Engineer: Which surface of the target does this binder cover? The target is a sigma-54-dependent Fis family transcriptional regulator from an Omnitrophica bacterium, and the binder is a 71-residue minibinder.

Target sequence: MVTIQAPPLRDHLEDLEELVRHFTLRISAREGLPEKSPSHGFLDALRKWHWPGNVRELENTIESALILGEGEHFEVQDLPSYIRTREPSGTLPPSQASPETSIPESATLEEVEKRMLMKALDECGGNQSEAARRLGITRRTLAYRREKYGI

Starting binder: QSRFERRLRRMARRFPWIRDAYAEYPEEDREEGELGFFRFLMYLAERRGDPRIEALADIAYDEYVRRRRAQ

Modelled complex:
Amino acid sequence: MVTIQAPPLRDHLEDLEELVRHFTLRISAREGLPEKSPSHGFLDALRKWHWPGNVRELENTIESALILGEGEHFEVQDLPSYIRTREPSGTLPPSQASPETSIPESATLEEVEKRMLMKALDECGGNQSEAARRLGITRRTLAYRREKYGI
Amino acid sequence: QSRFERRLRRMARRFPWIRDAYAEYPEEDREEGELGFFRFLMYLAERRGDPRIEALADIAYDEYVRRRRAQ
Repeated sequence: MVTIQAPPLRDHLEDLEELVRHFTLRISAREGLPEKSPSHGFLDALRKWHWPGNVRELENTIESALILGEGEHFEVQDLPSYIRTREPSGTLPPSQASPETSIPESATLEEVEKRMLMKALDECGGNQSEAARRLGITRRTLAYRREKYGI
Repeated sequence: QSRFERRLRRMARRFPWIRDAYAEYPEEDREEGELGFFRFLMYLAERRGDPRIEALADIAYDEYVRRRRAQ
């Protein structure tokens, strides 16, 4: 039996931009999604990744960006965090440091939700109707969540 | 059409099971906005351990955090 196997994507990253274009056109046509062009930052982030899932992983990444993204370009924020924030061998450039994040990296999903509820309530002086409106939920949902988290 | 509805439609076209999952999604958990969308994606990820759904959830969480900081 003869098996034809493509080399790992990490070994021919020079083809990356053409592969991105190929998948963008195919998925856009198949799914009825708008076509996009990649920004330089988007391509740079893709080049830094090891692509353990090779071309299949790249296709899935482009599809996610097309499903969720807005605008005419693929931007770095359209990538999952494990690709976008993957540290290269060496030190992160200082110019790309976020000034501040309001949520710790290790926070659980429940901790994130609890903190968001508390912040909104504090900003609104305890006004549940206003806090719910800012959070994009109903007052009833906010009340239920407060009881759930004891806040 | 809201962004949530557009994204739901796109996801359901790609992953048809999502349409049924949304119909089963408890009304009391249904929320609008970026937080609601992220929570829905986590609900989907719990139903099926699909890395593609988890990637969508990760992007949505990061988007929500960014938009809250811009407020």

Analyst: It covers a mostly helical patch where the target's hydrophobic Ile67, Leu68 and Pro80 lie among polar residues such as Glu31, Glu63, Ser64 and Ser81. Binder helices 1 and 4 make most of the contacts, while helix 3 also reaches the target's C-terminal region. Every structure and effect described here is computed, and none is measured.

Engineer: What does L56F do in binder helix 4?

Analyst: It is predicted to be helpful. Leu56 rests against the target's Ser64 and Leu68, and Phe56 keeps both while reaching Ile67 as the binder shifts. The larger ring probably covers this hydrophobic patch more fully. The variant becomes the baseline, the design on which further substitutions are made.

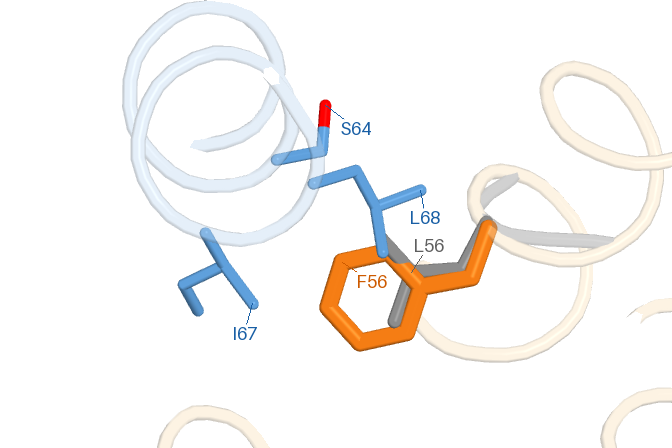
L56F is shown with the old side chain in gray, the new one in orange, and target Ser64, Ile67 and Leu68 in blue. The close-ups each come from a single predicted structure, whose polar contacts are dashed; some don't hold up in repeat predictions, and the text doesn't count them.

Engineer: And R13V, E46M and R66E together, in helices 1, 3 and 4?

Analyst: Computed binding goes down sharply, so the baseline stays. Binder Arg13 hydrogen bonds to the backbone of target Glu31, Arg66 lies against target Gln77, and Glu46 has no stable partner on the target. The model cannot place the variant reliably. Losing the arginine contacts may matter, but no single substitution can be blamed.

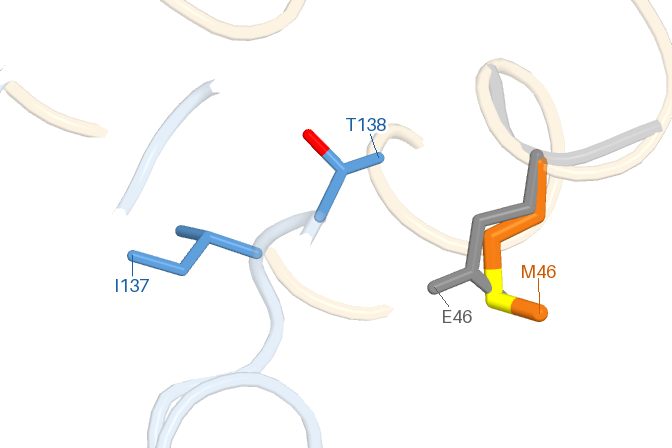
E46M is shown with target Ile137 and Thr138.

Engineer: What about R66M alone?

Analyst: It gives a poorer predicted binder. Arg66 touches target Gln77, despite sitting near the like charge of target Arg84. Met66 removes that possible repulsion but makes no lasting contact, and the binder moves. The arginine's contact seems to outweigh its electrostatic cost, and Arg66 stays.

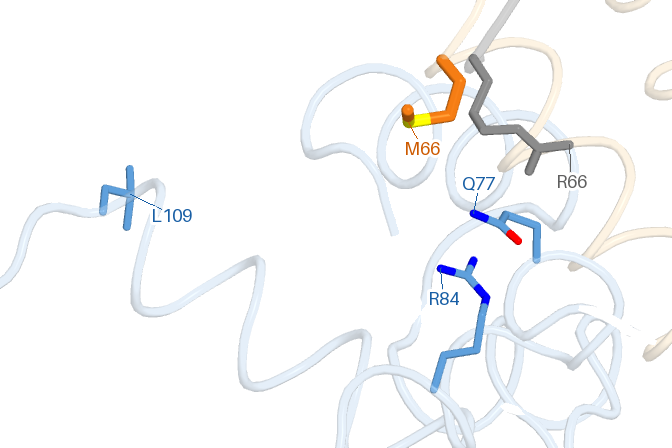
R66M is shown with target Gln77, Arg84 and Leu109.

Engineer: How do D58P, R66Q and R69K fare, all in helix 4?

Analyst: The variant is far less likely to bind, by the model, and is dropped. In the baseline, Asp58 hydrogen bonds to the backbone and side chain of target Ser81, Arg66 meets target Gln77, and Arg69 has no consistent contact. No dependable complex emerges afterward. Proline cannot reproduce aspartate's bonds and tends to disrupt helices, making it a plausible but unproven cause.

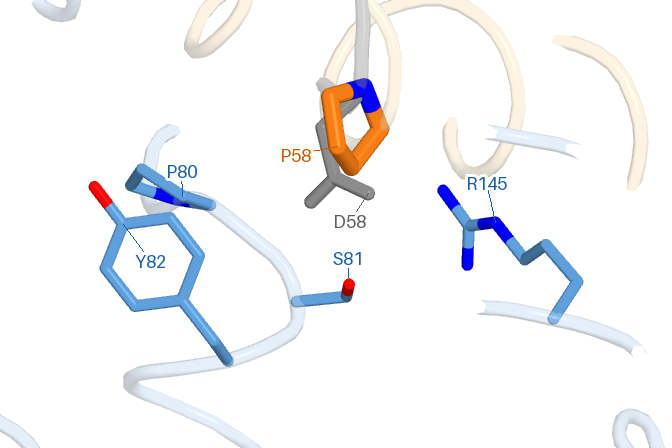
D58P is shown with target Pro80, Ser81 and Tyr82.

Engineer: What happens with F37M and M42I in helix 3, plus F56L?

Analyst: Together they are predicted to be very harmful. Binder Phe37 and Phe56 both lean on target Leu68, while Met42 only grazes target Thr141. The variant's placement is uncertain. It undoes the earlier gain at position 56 and may leave Leu68 poorly covered, though the separate effects are unresolved. The baseline stands.

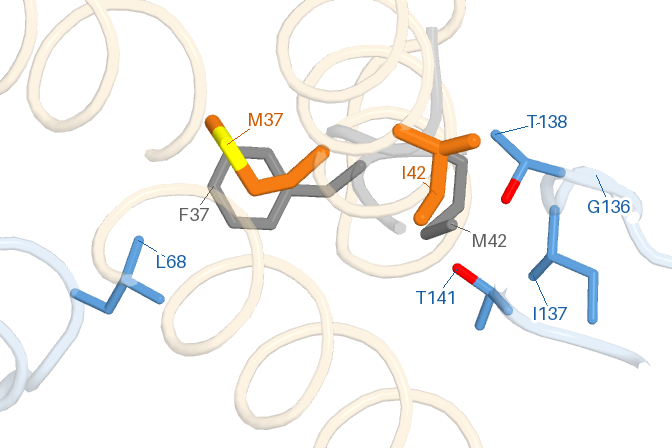
M42I and F37M are shown with target Leu68, Ile137, Thr138 and Thr141.

Engineer: And M11N, in helix 1?

Analyst: Computed binding goes down steeply. Met11 only brushes the target's Ile67 and Leu68, yet with Asn11 there is no convincing docked arrangement. Such light contacts do not explain the loss. Methionine may support the binder's own hydrophobic packing, which a short polar amide would do poorly. Met11 is kept.

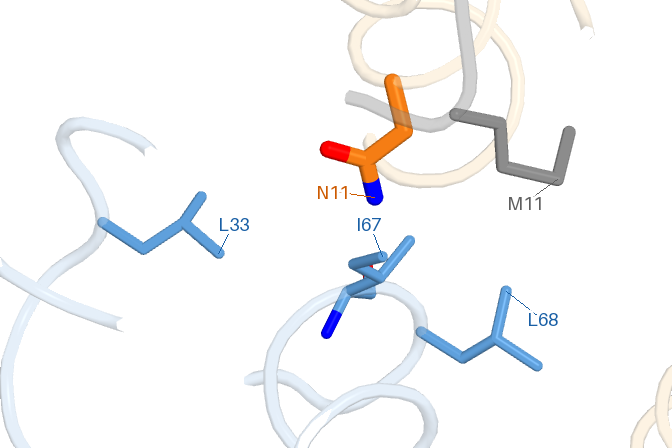
M11N is shown with target Leu33, Ile67 and Leu68.

Engineer: What does D58E do?

Analyst: It makes a much poorer predicted binder. Asp58 sits against target Ser81 and hydrogen bonds to it, whereas the Glu58 variant cannot be positioned with confidence. The charge is unchanged and the side chain is just one methylene longer, which suggests that the site depends on precise reach. Asp58 stays.

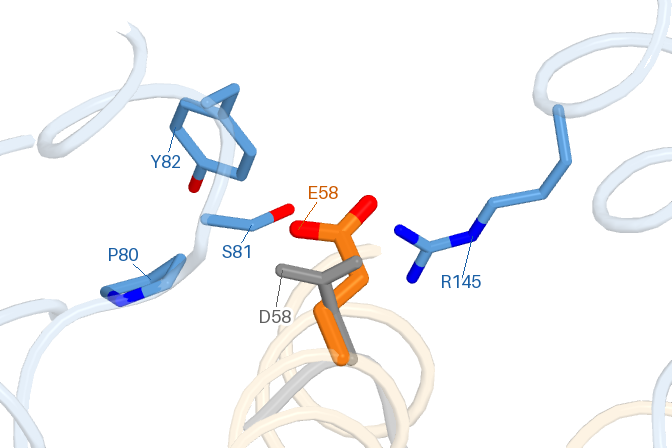
D58E is shown with target Pro80, Ser81 and Tyr82.

Engineer: How about R66S?

Analyst: It is predicted to be harmful and is not kept. The contact with target Gln77 disappears, Ser66 finds no replacement, and the binder shifts. A small polar residue and the hydrophobic methionine both fall short, so arginine's combination of length and polarity may be what suits this spot.

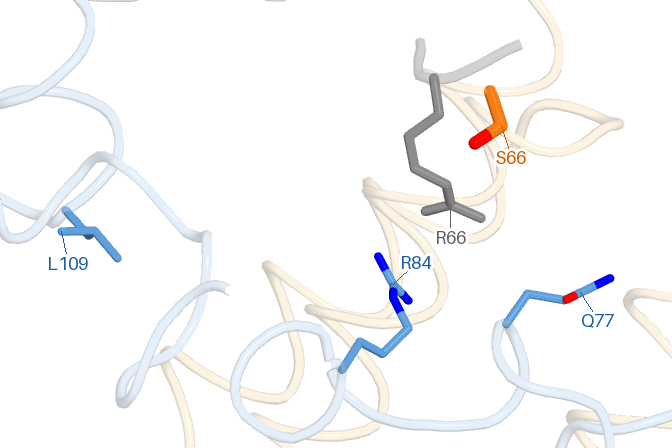
R66S is shown with target Gln77, Arg84 and Leu109.

Engineer: And D58L?

Analyst: By the model, this variant is much less likely to bind. Leucine's side chain cannot hydrogen bond to target Ser81 and merely skims Tyr82. The binder resettles, with its Arg14 forming a salt bridge to target Glu31, and its Leu35 and Phe38 meeting target Leu135 and Val112. Binder Ile59 loses target Asp78. The new contacts apparently cannot make up for the Ser81 bonds, so Asp58 remains.

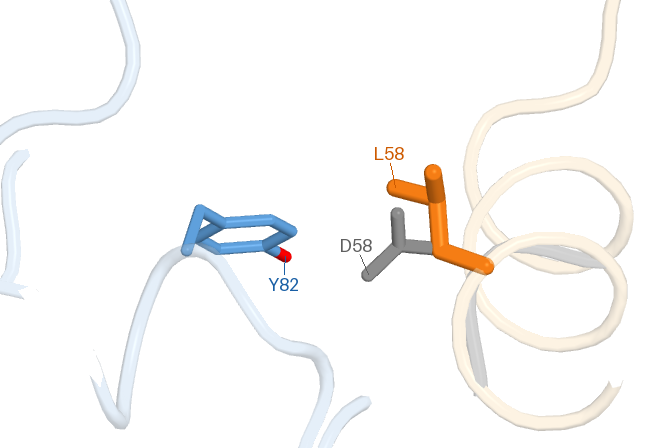
D58L is shown with target Tyr82.

Engineer: What comes of R14H, in helix 1?

Analyst: Computed binding goes far down. Arg14 lies along the target's Glu31, Glu63 and Ile67 and forms a salt bridge with Glu63, although target Arg30 is close. His14 yields no trustworthy complex. Histidine is shorter and mostly neutral, so it probably cannot sustain that bridge. The baseline is unchanged.

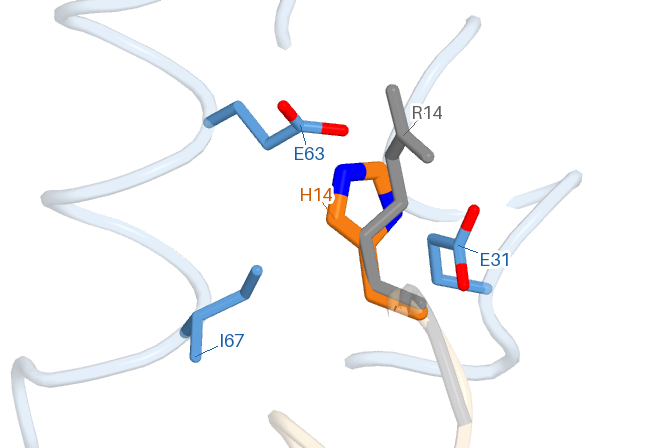
R14H is shown with target Glu31, Glu63 and Ile67.

Engineer: What about R7K, R39K and R52M, in helices 1, 3 and 4?

Analyst: The set is predicted to be strongly harmful and is discarded. Binder Arg7 rests on target Leu68 and hydrogen bonds to its backbone, Arg52 touches target Asn60, and Arg39 has no firm contact in this baseline. The variant's contacts are too uncertain to read. Lysine may miss the backbone bond, but that substitution is not tested alone.

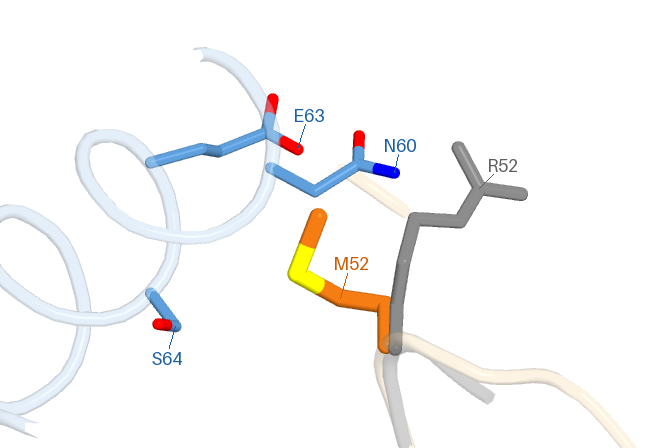
R52M is shown with target Asn60, Glu63 and Ser64.

Engineer: And Y61E, in helix 4?

Analyst: It gives a far poorer predicted binder, so Tyr61 stays. The tyrosine has no persistent target contact in this baseline, and the variant has no reliable placement, so contacts offer no explanation. Perhaps the ring supports the binder's fold, or another acid is unfavorable near the binder's own Asp58 and Asp62.

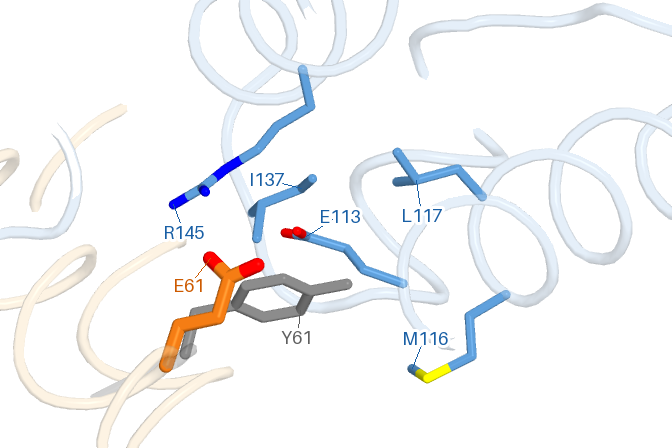
Y61E is shown with target Glu113, Met116, Leu117, Ile137 and Arg145.

Engineer: What does A55M do in the same helix?

Analyst: Computed binding goes up sharply. Ala55 hardly reaches target Pro80, whereas Met55 nestles against Asn60, Thr61, Ser64 and Pro80. Its long, flexible side chain probably fills space that alanine leaves empty. As the binder adjusts, its Asp58 gains target Tyr82 and its Asp62 gains target Ser81, while Ile59 loses target Asp78. The new baseline carries A55M and L56F.

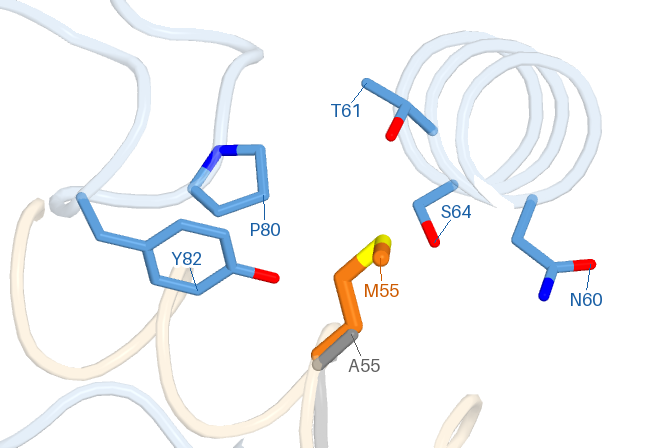
A55M is shown with target Asn60, Thr61, Ser64, Pro80 and Tyr82.

Engineer: How does Y61F compare with that baseline?

Analyst: It is predicted to be harmless, with no clear gain. Tyr61 now lies against the target's Val112 and Met116, and Phe61 keeps both and adds Ile103 as the pose changes. The hydroxyl therefore seems dispensable. The baseline retains tyrosine.

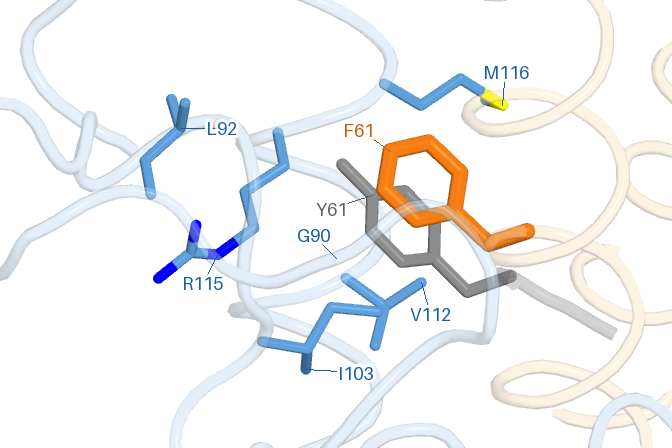
Y61F is shown with target Ile103, Val112 and Met116.

Engineer: And R6F, in helix 1?

Analyst: The variant is less likely to bind, by the model. Arg6 forms a salt bridge with target Glu70, while Phe6 only brushes Gly69 and Glu70. In the shifted complex, binder Arg10 gains a hydrogen bond to the backbone of target Leu66, but Arg13 loses its packing against target Glu31. This acidic loop position seems to prefer a positive partner, and Arg6 stays.

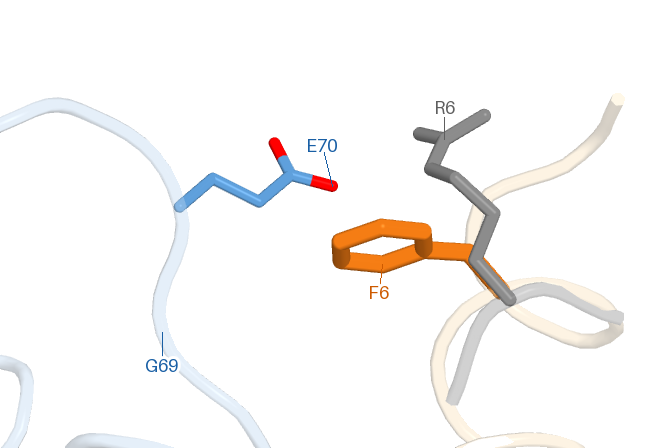
R6F is shown with target Gly69 and Glu70.

Engineer: What happens with R14Y, R39D and Y61A?

Analyst: They make a much poorer predicted binder and are not adopted. In this baseline, Arg14 and Arg39 form salt bridges with target Glu63 and Glu113 respectively, and Tyr61 covers target Val112 and Met116. The variant has no credible docked structure. It removes both positive charges and the ring at position 61, and any of these losses could contribute.

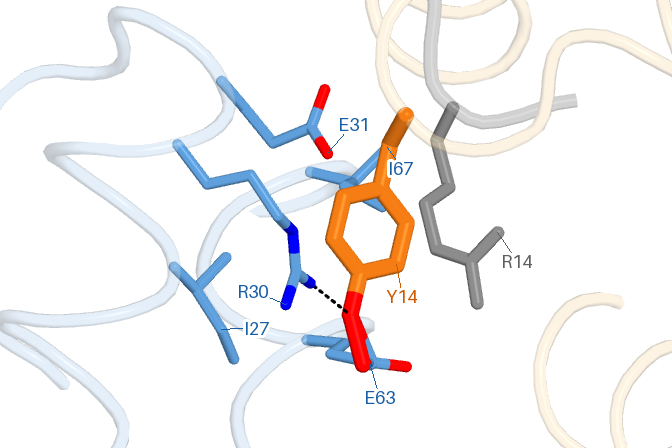
R14Y is shown with target Arg30, Glu31, Glu63 and Ile67.

Engineer: How about M42F, in helix 3?

Analyst: Computed binding goes down. Met42 here fits against the target's Leu109, Glu110 and Glu113, but the binder moves and Phe42 holds no stable contact. A rigid ring may be unable to follow a surface that flexible methionine can. Met42 is retained.

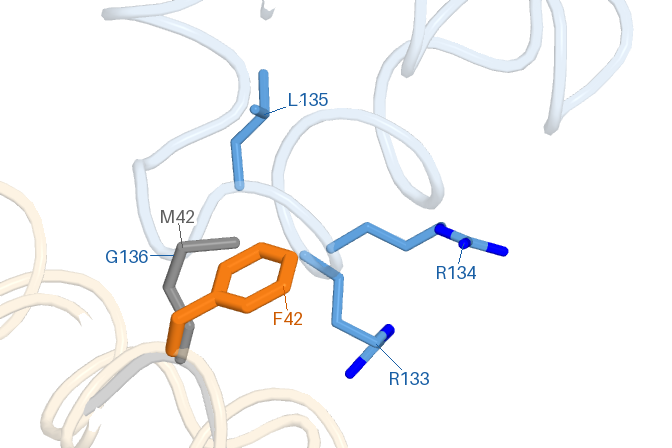
M42F is shown with target Arg133, Arg134, Leu135 and Gly136.

Engineer: And L35A in helix 3, with E54D and Y61F in helix 4?

Analyst: The combination is predicted to be helpful and becomes the baseline. Beforehand, binder Leu35 touches target Met116 and Ile137, and Tyr61 touches target Val112 and Met116. Afterward the binder shifts, and neither Ala35 nor Phe61 keeps a regular contact. Position 54 has none in either design. The contacts do not explain the gain. Y61F alone changes little, but that does not tell us which substitution, or pairing, deserves the credit.

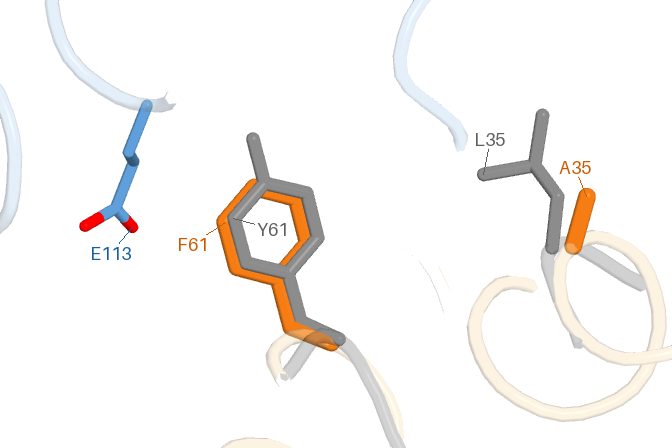
Y61F and L35A are shown with target Glu113.

Engineer: What does R14Q do?

Analyst: It is predicted to be very harmful and is not kept. Gln14 still lies along the target's Glu31, Glu63 and Ile67, and it hydrogen bonds to both glutamates. However, the salt bridge with Glu63 is gone, the pose changes, and binder Asp58 loses target Tyr82. Together with the histidine result, this suggests that the positive charge matters and neutral hydrogen bonds cannot replace it.

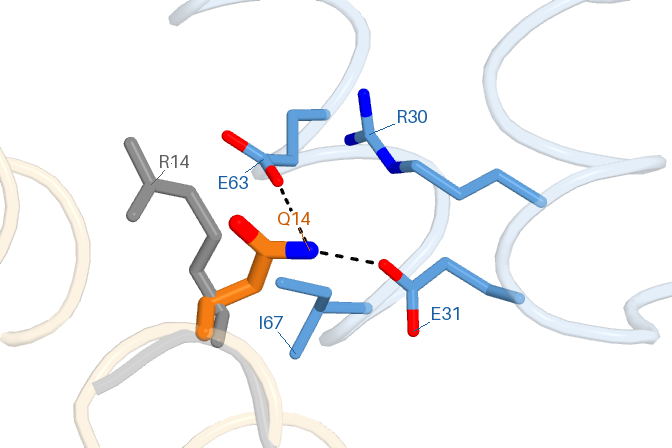
R14Q is shown with target Arg30, Glu31, Glu63 and Ile67.

Engineer: Which design is best overall?

Analyst: The one carrying L35A, E54D, A55M, L56F and Y61F. It is a far better predicted binder than the starting design, and its interface is modelled with confidence.

Final binder: QSRFERRLRRMARRFPWIRDAYAEYPEEDREEGEAGFFRFLMYLAERRGDPRIDMFADIAFDEYVRRRRAQ

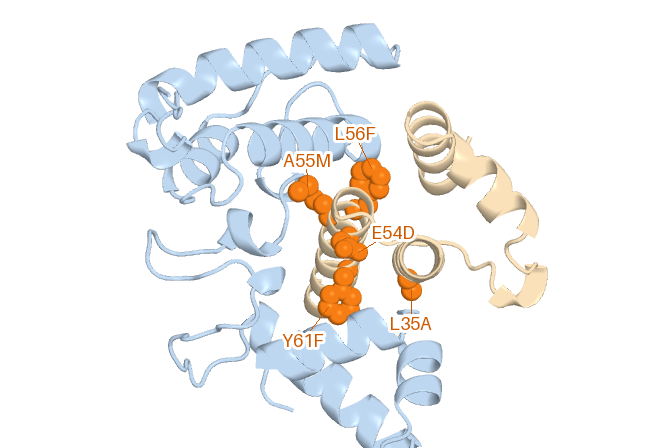
The final complex is shown with the target in pale blue, the binder in pale orange, and the side chains changed by L35A, E54D, A55M, L56F and Y61F as orange spheres.

Engineer: So what does this target want from a binder?

Analyst: The predictions favor substantial hydrophobic side chains on helix 4, with flexible Met55 between target Asn60, Thr61, Ser64 and Pro80, and aromatic Phe56 over Ile67 and Leu68. Binder Phe37 and Ile59 also cover target Leu68.

Around that center, they favor closely matched polar partners: a short acid at binder position 58 for target Ser81, and arginines at 14 and 6 for target Glu63 and Glu70. Binder Arg7, Arg10 and Arg13 hydrogen bond to the target's backbone, and Asp62 pairs with target Arg84, though their individual contributions are untested. The best design has no persistent contact with the target's C-terminal region.

The predictions argue against neutralizing Arg14 or Arg6, and against making Asp58 longer or hydrophobic. They also favor keeping the binder's Met11, Met42, Arg66 and an aromatic ring at 61, so a residue with little target contact should not be assumed free to change.